Mutational analysis of a minibinder against a thiol:disulfide interchange protein

The target was the thiol:disulfide interchange protein of Mycetohabitans rhizoxinica, or possibly one domain of it.

Target sequence: MHFDKRGVDFSTLPLDDTLRSVNGDGDGDGDGSRRIVVFSDPYCSYCKTLEHRLAGQPDATVYTFLYPILTPGSKTMAARIWCASNRTGPWSTWMLENRAQPPVAASCDATAAVLARNLIVGHKLRVMGTPTLILSNGQRINRMPSAAELEQALAVAGEPSHTASTR

Starting binder sequence: DTEAFDKFSEEAEELLEELRERFAKGDTDDLEEQVKKFLAKYFDDEEKEEIFHLLRLYGPDNFEEFIAFLKFLLEDFAEDKLNQ

Backbone model:
Amino acid sequence: MHFDKRGVDFSTLPLDDTLRSVNGDGDGDGDGSRRIVVFSDPYCSYCKTLEHRLAGQPDATVYTFLYPILTPGSKTMAARIWCASNRTGPWSTWMLENRAQPPVAASCDATAAVLARNLIVGHKLRVMGTPTLILSNGQRINRMPSAAELEQALAVAGEPSHTASTR
Amino acid sequence: DTEAFDKFSEEAEELLEELRERFAKGDTDDLEEQVKKFLAKYFDDEEKEEIFHLLRLYGPDNFEEFIAFLKFLLEDFAEDKLNQ
Repeated sequence: MHFDKRGVDFSTLPLDDTLRSVNGDGDGDGDGSRRIVVFSDPYCSYCKTLEHRLAGQPDATVYTFLYPILTPGSKTMAARIWCASNRTGPWSTWMLENRAQPPVAASCDATAAVLARNLIVGHKLRVMGTPTLILSNGQRINRMPSAAELEQALAVAGEPSHTASTR
Repeated sequence: DTEAFDKFSEEAEELLEELRERFAKGDTDDLEEQVKKFLAKYFDDEEKEEIFHLLRLYGPDNFEEFIAFLKFLLEDFAEDKLNQ
């Protein structure tokens, strides 16, 4: 696995342009402190596998940039998901269950702006493929991780800052 | 530099308006060439190629989408270059 040694400043990411999923309130003692950003294409098979793994993470908050780079249909599906009410629900049913999404309503005109910004953000971060993951500590994973690698990355990134710094 | 970015923004809006006027007349054959001439004023060859790569990757479905995405690209690349 390779990542950019200079890291990513997680606090600068435009999370309002993401789909947000919080898994910290289901089954345990999660508090949503473990955060991960994912660049994902709705027709990427590794991205769909990753969604299944993330659904099994009880203490993770996942921010997904829709990143339609694989097929012309990717942009169409991303638009359908972004324009749906409760966007994260349609994303999950598409990625986990392949449930078709309705065409974009004519009144939804914000999709081009969001998807354009996502491609620009990914370009600036050198996101060349999907999935690409960025942890809250700036660690970057440029491929689909194993379940063990994902849990390790989330655990390390979720540690309090005083254990990582003497300041 | 705020002054450089403001001048760029004004010229970019002039480009976008001219593209709209040409499109409205059905005069679409040289739109890419107009964009290339504008980019040559502000960006090196690598930056220009990145802009066109992103245009192709996004794949706008119609003219309005093309204009919106082009505007975002121009502003983003200029901000990184001119607005330090």

All structures and binding outcomes described here were predicted by computation, and none was measured in an assay.

The Y58F/F72I/D76E variant was predicted to be beneficial and became the parent sequence. In binder helix 3, Tyr58 had lain against target Lys75, Leu115 and Leu119; Phe58, lacking the hydroxyl, exchanged Leu115 for Ala112 and Ala116. In helix 4, Ile72 kept the contact with target Ala113, while Glu76 still touched target Ile120 and formed a salt bridge with Lys124. A fully nonpolar ring may have suited this largely hydrophobic patch, but no mutation could be credited individually.

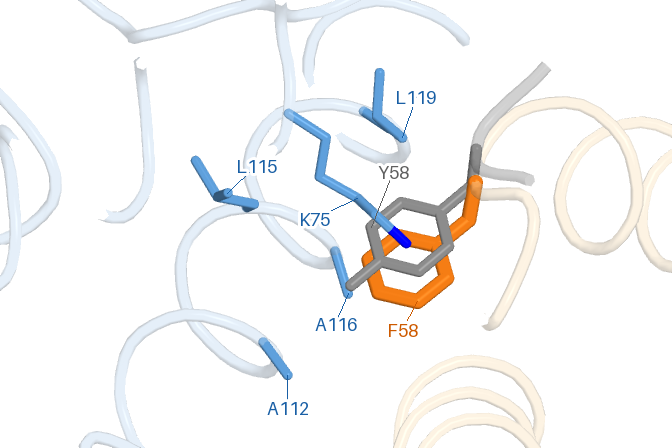
Y58F beside target Lys75, Ala112, Leu115, Ala116 and Leu119, with the old side chain in gray, the new one in orange and target residues in blue. Only one of the repeated predictions is pictured each time, with dashes for its possible hydrogen bonds; the description keeps to bonds found in a majority of the models.

F66V was predicted to be neutral, and the parent sequence was retained. Neither phenylalanine nor the smaller valine at this helix 4 position made a persistent contact with the target, consistent with the lack of effect.

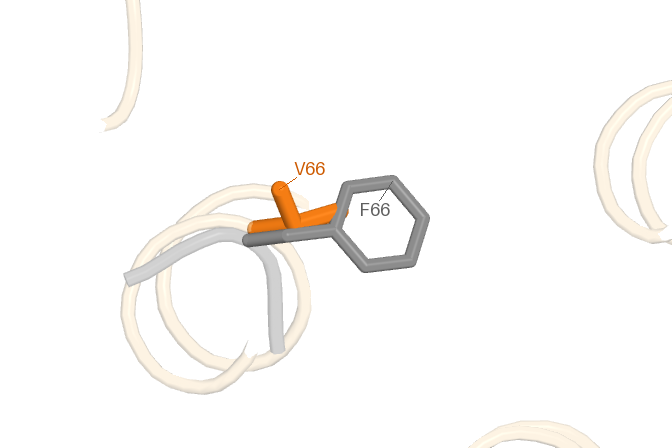
F66V, with no target residue near enough to be shown.

The E50D/L54I pair was also neutral in the prediction and was not adopted. In helix 3, the shorter Asp50 remained against target His123. Leu54 had touched both target Leu119 and His123, whereas Ile54 reached only the histidine. Preserving the acidic and aliphatic character of these positions apparently sufficed.

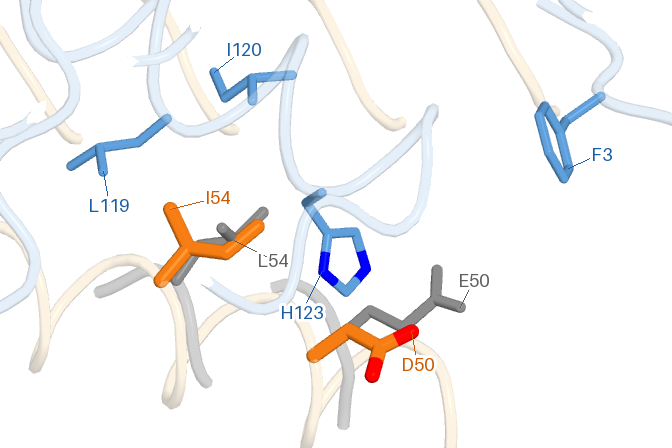
L54I and E50D near target Phe3, Leu119, Ile120 and His123.

By the model, E65L/L73R was far less likely to bind, and it was discarded. The complex could not be placed reliably, so the new contacts were unknown. In the parent's helix 4, Glu65 had formed a salt bridge with target Lys75, and Leu73 had rested against target Ile120. Losing a charge pair and introducing a charge beside a hydrophobic residue could each have been costly.

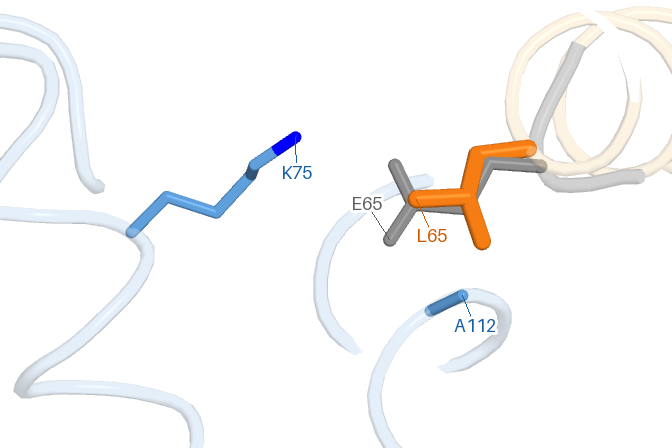
E65L near target Lys75 and Ala112, with the variant superimposed on the parent's pose.

E47S/L57F/E65D was predicted to be strongly deleterious and gave no dependable binding geometry. Binder Glu47 had made no lasting target contact, but Leu57, also in helix 3, had bridged target Ile69 and Leu119. A phenyl ring may have fitted poorly there, or Asp65 may have been too short to pair well with target Lys75.

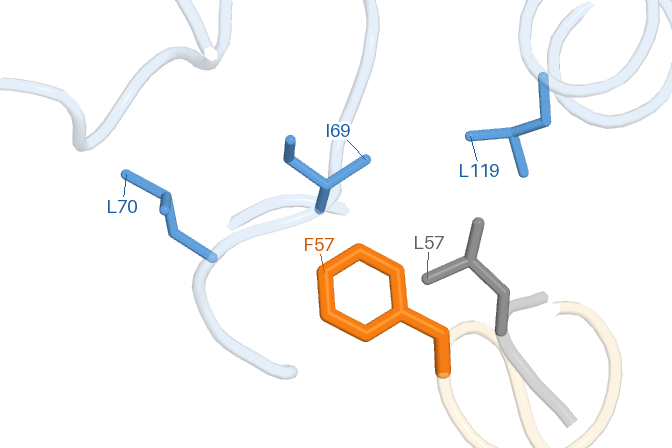
L57F near target Ile69, Leu70 and Leu119.

The single mutation E50H made the binder less likely to bind, according to the model, and left its placement uncertain. Glu50 had lain against target His123. Since aspartate had been tolerated here, the histidine of the target may prefer an acidic neighbour to another imidazole.

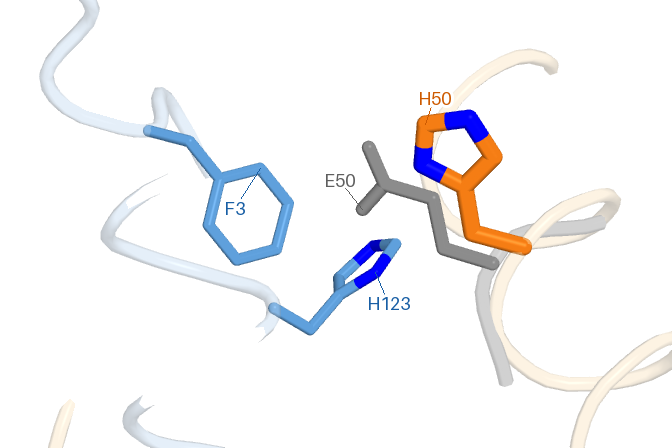
E50H near target Phe3 and His123, with the variant superimposed on the parent's pose.

A68I was predicted to be beneficial and was incorporated into the parent sequence. Ala68, in helix 4, had not engaged the target, but isoleucine reached target Ala112 and Ala113. Alanines leave room on a helix surface for a partner's side chain, and the larger hydrophobic residue probably helped by covering this shallow patch.

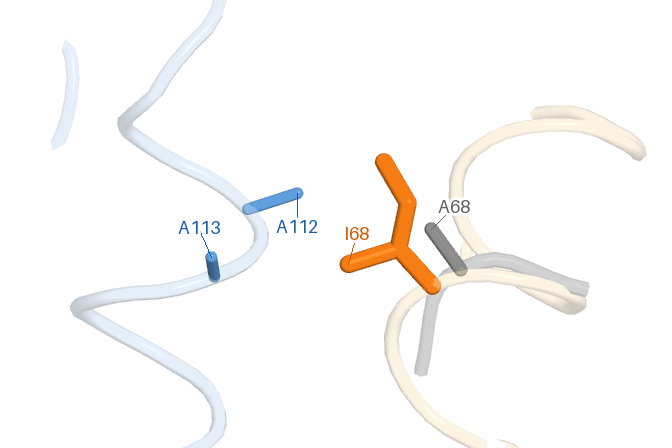
A68I beside target Ala112 and Ala113.

For F52I, the prediction was deleterious, and the parent sequence stood. This helix 3 position had no stable target contact with either residue, so the interface offered no explanation. The aromatic ring may have supported the binder's own fold.

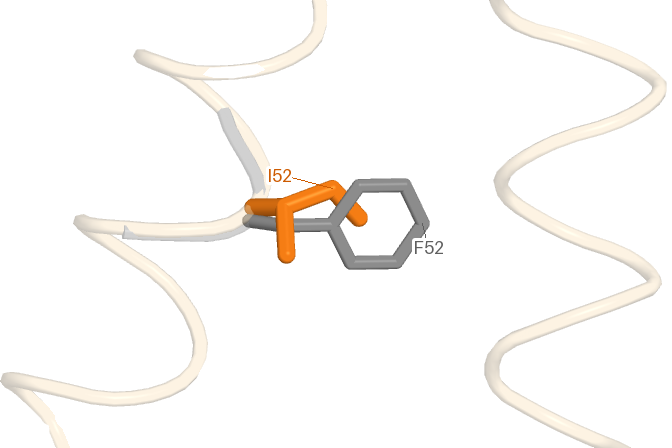
F52I, with no target residue within drawing distance.

The D1S/L74F variant was more likely to bind, by the model, and became the new parent. Neither the binder's N-terminal residue nor position 74 in helix 4 engaged the target before or after mutation. Binder Glu50, however, gained a hydrogen bond to target His123. Any benefit was presumably indirect and could not be assigned to either mutation.

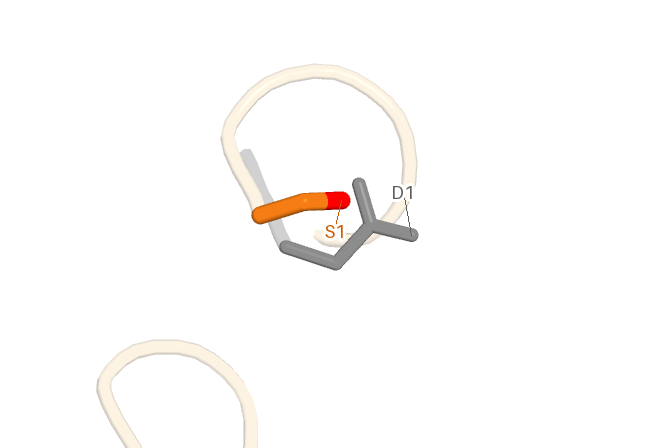
D1S, with no target residue close enough to appear.

E47D/L54T/D61G was predicted to be highly deleterious, with no trustworthy arrangement of the complex. In the parent, Glu47 had only grazed target Met1 and His2, Leu54 had contacted target Leu119 and His123, and the loop residue Asp61 had formed a salt bridge with target Lys75. Threonine offered less hydrophobic surface, while glycine removed the charge and may have loosened the loop. Either change could account for the result.

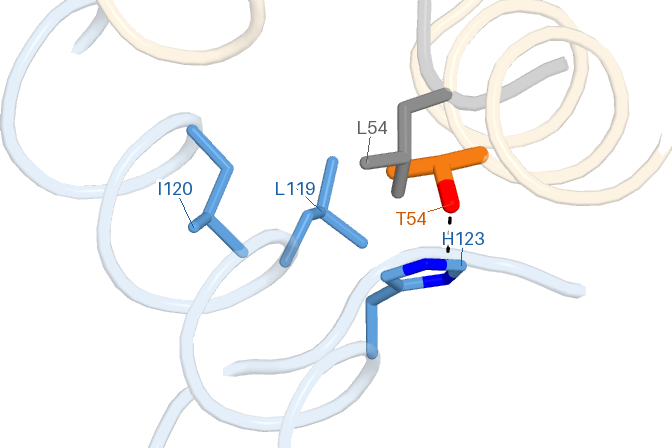
L54T near target Leu119, Ile120 and His123.

Combining L54F/E76R likewise made binding far less likely in the model, which could not position the binder with confidence. Arg76 replaced the acidic partner of target Lys124 with a like charge, probably creating repulsion. Phe54 may also have been too bulky for the space that leucine had occupied beside target Leu119 and His123.

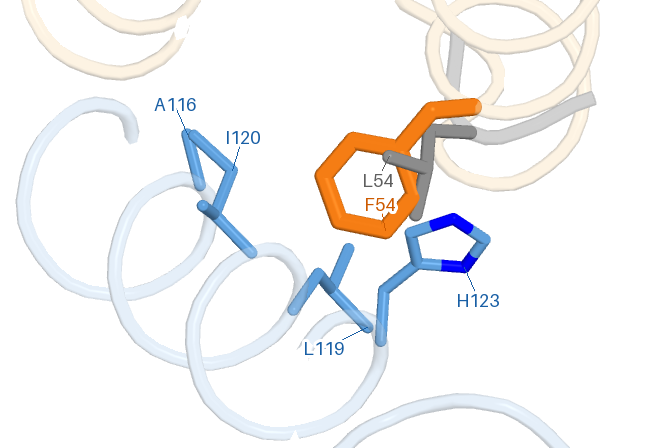
L54F near target Ala116, Leu119, Ile120 and His123.

A strongly deleterious effect was predicted for P60D/F69A. In helix 4, Phe69 had covered target Ala116, which Ala69 scarcely reached. In the preceding loop, Asp60 lost the proline's faint contact with target Lys75. Binder Leu54 also separated from target Leu119, Phe58 separated from target Ala112, and the backbone of binder Gly59 lost its hydrogen bond to target Lys75. These wider losses suggested that the rigid proline, the large ring or both had held the binding face in shape.

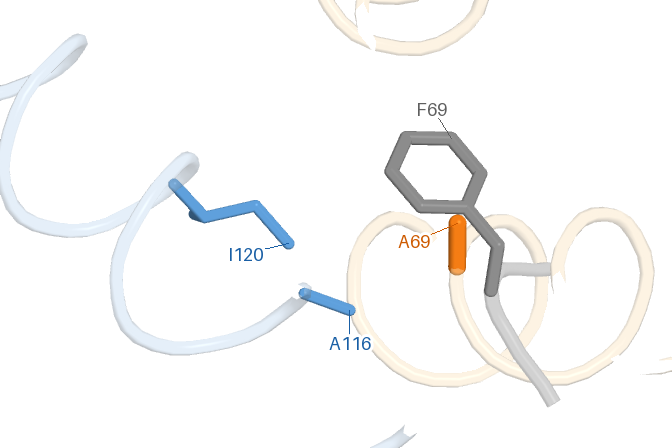
F69A near target Ala116 and Ile120.

The model judged A4E/E11K much less likely to bind, and it too was rejected. Both positions lay in helix 1 and made no sustained target contact in either form. Binder Phe77 lost its contact with target Met1, but that alone did not readily explain so large an effect.

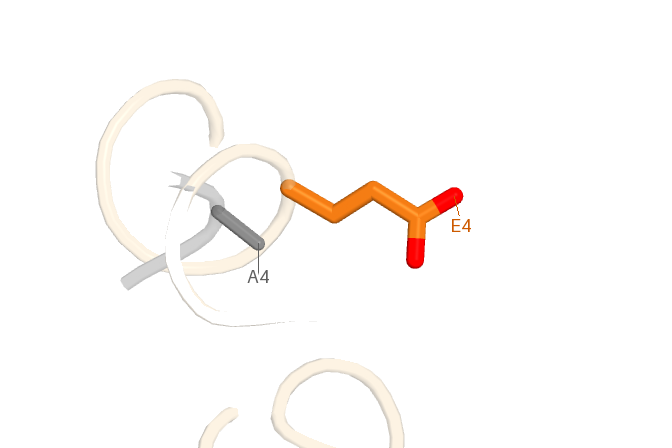
A4E, with no target residue in drawing range.

The reversion E76D was predicted to be deleterious and was not kept. Like glutamate, Asp76 touched target Ile120 and formed a salt bridge with Lys124. The contacts therefore did not reveal why the longer side chain was preferred in this parent.

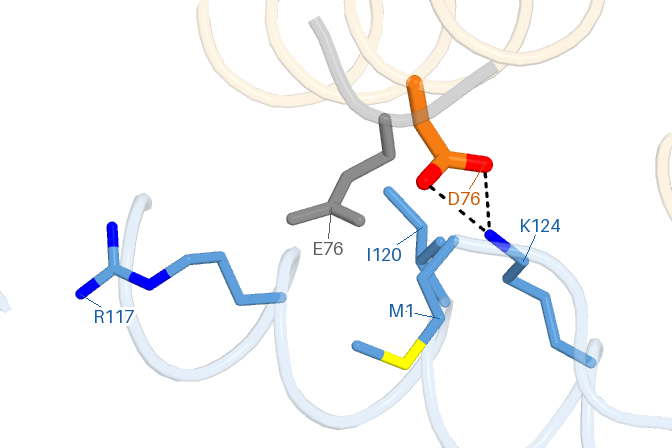
E76D near target Met1, Arg117, Ile120 and Lys124.

L73A was beneficial in the prediction and was carried forward. Leu73 had pressed against target Ile120, whereas alanine only brushed it, and binder Phe77 lost its contact with target Met1. Reduced contact did not itself explain the gain, although a smaller side chain may have let helix 4 settle more comfortably against the target.

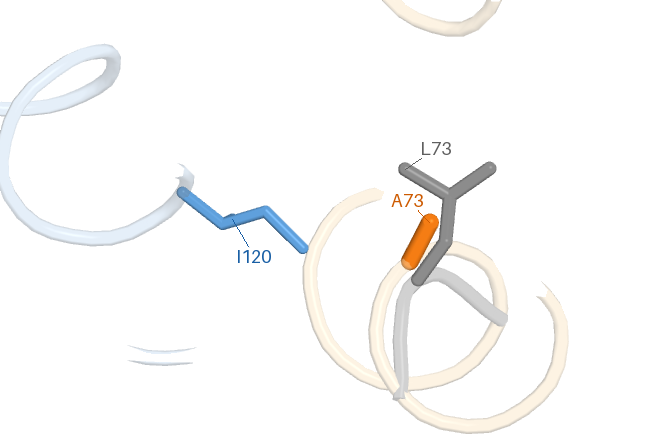
L73A beside target Ile120.

With H53Y/E76D, the binder was more likely to bind, by the model, and this variant became the parent sequence. His53 in helix 3 had made no regular target contact, while Tyr53 lightly touched target His123. Asp76 kept the contact with target Ile120 and the salt bridge with Lys124, but lost a backbone hydrogen bond to that lysine. Target Ile120 also gained binder Leu54 as a partner and lost binder Phe69 and Ile72. The earlier result for E76D alone pointed toward the tyrosine as the helpful change, but the intervening L73A mutation left this uncertain.

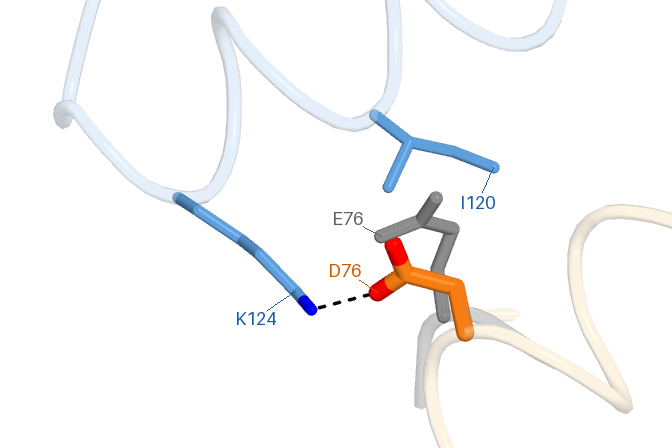
E76D beside target Ile120 and Lys124.

Y53N/F58L was predicted to be severely deleterious and was set aside. Asn53 no longer reached target His123. Phe58 had spanned target Lys75, Ala112, Leu115, Ala116 and Leu119, of which Leu58 retained only Ala116 and Leu119. Binder Phe69 gained contacts with target Ala112 and Ala116, but binder Leu54 and Leu57 both left target Leu119, and Leu57 also left Ile69. The smaller residue at position 58 plausibly anchored helix 3 less well, although the mutations were not separated.

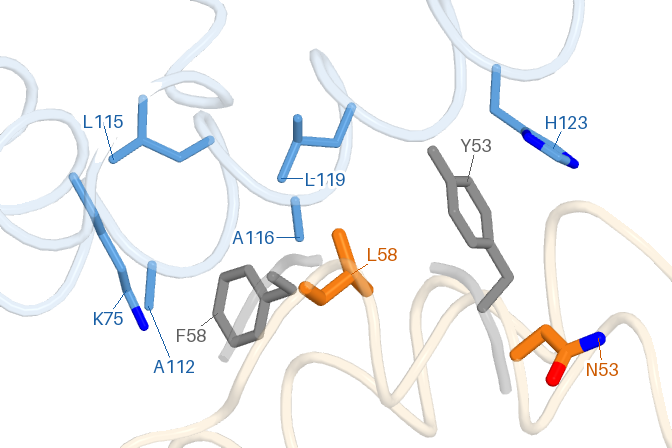
F58L and Y53N near target Lys75, Ala112, Leu115, Ala116, Leu119 and His123.

The best design overall thus carried D1S/H53Y/Y58F/A68I/F72I/L73A/L74F, with position 76 restored to aspartate. It was predicted to be far more likely to bind than the starting sequence, and its interface was modelled with confidence.

Final binder sequence: STEAFDKFSEEAEELLEELRERFAKGDTDDLEEQVKKFLAKYFDDEEKEEIFYLLRLFGPDNFEEFIIFLKIAFEDFAEDKLNQ

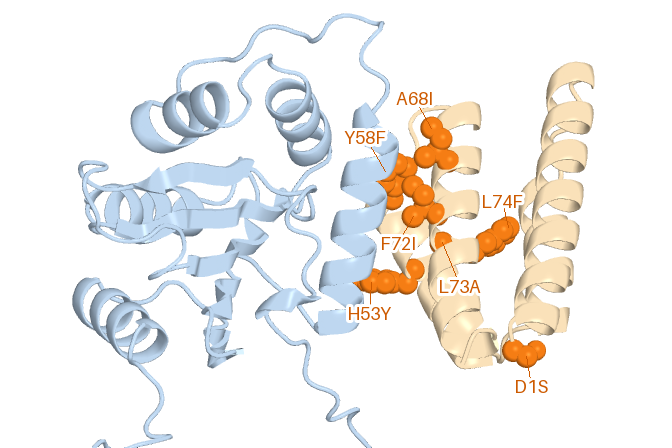
The final complex, with the target in pale blue, the binder in pale orange and the side chains that differ from the start as orange spheres.

Overall, the predictions favored hydrophobic coverage of the target surface from Ala112 to His123, flanked by acidic side chains. On binder helix 3, this meant an aromatic ring at position 58 reaching from target Lys75 to Leu119, an aliphatic residue at 54 against target Leu119, Ile120 and His123, and leucine at 57 between target Ile69 and Leu119. On helix 4, Ile68 covered target Ala112 and Ala113, Ile72 met target Ala113, Ala116 and Arg117, and alanine was preferred to leucine at 73. Target Lys75 was held by binder Asp61, Glu65 and the Gly59 backbone, and target Lys124 by binder Asp76 and Asp80.

The predictions argued against histidine at binder position 50 and isoleucine at 52. Less conclusively, because the mutations came in combination, they disfavored removing or reversing the flanking acidic charges, placing threonine at 54, phenylalanine at 54 or 57, or arginine at 73, shrinking Phe58 or Phe69, and replacing Pro60. Positions away from the interface could not be assumed to be free to vary.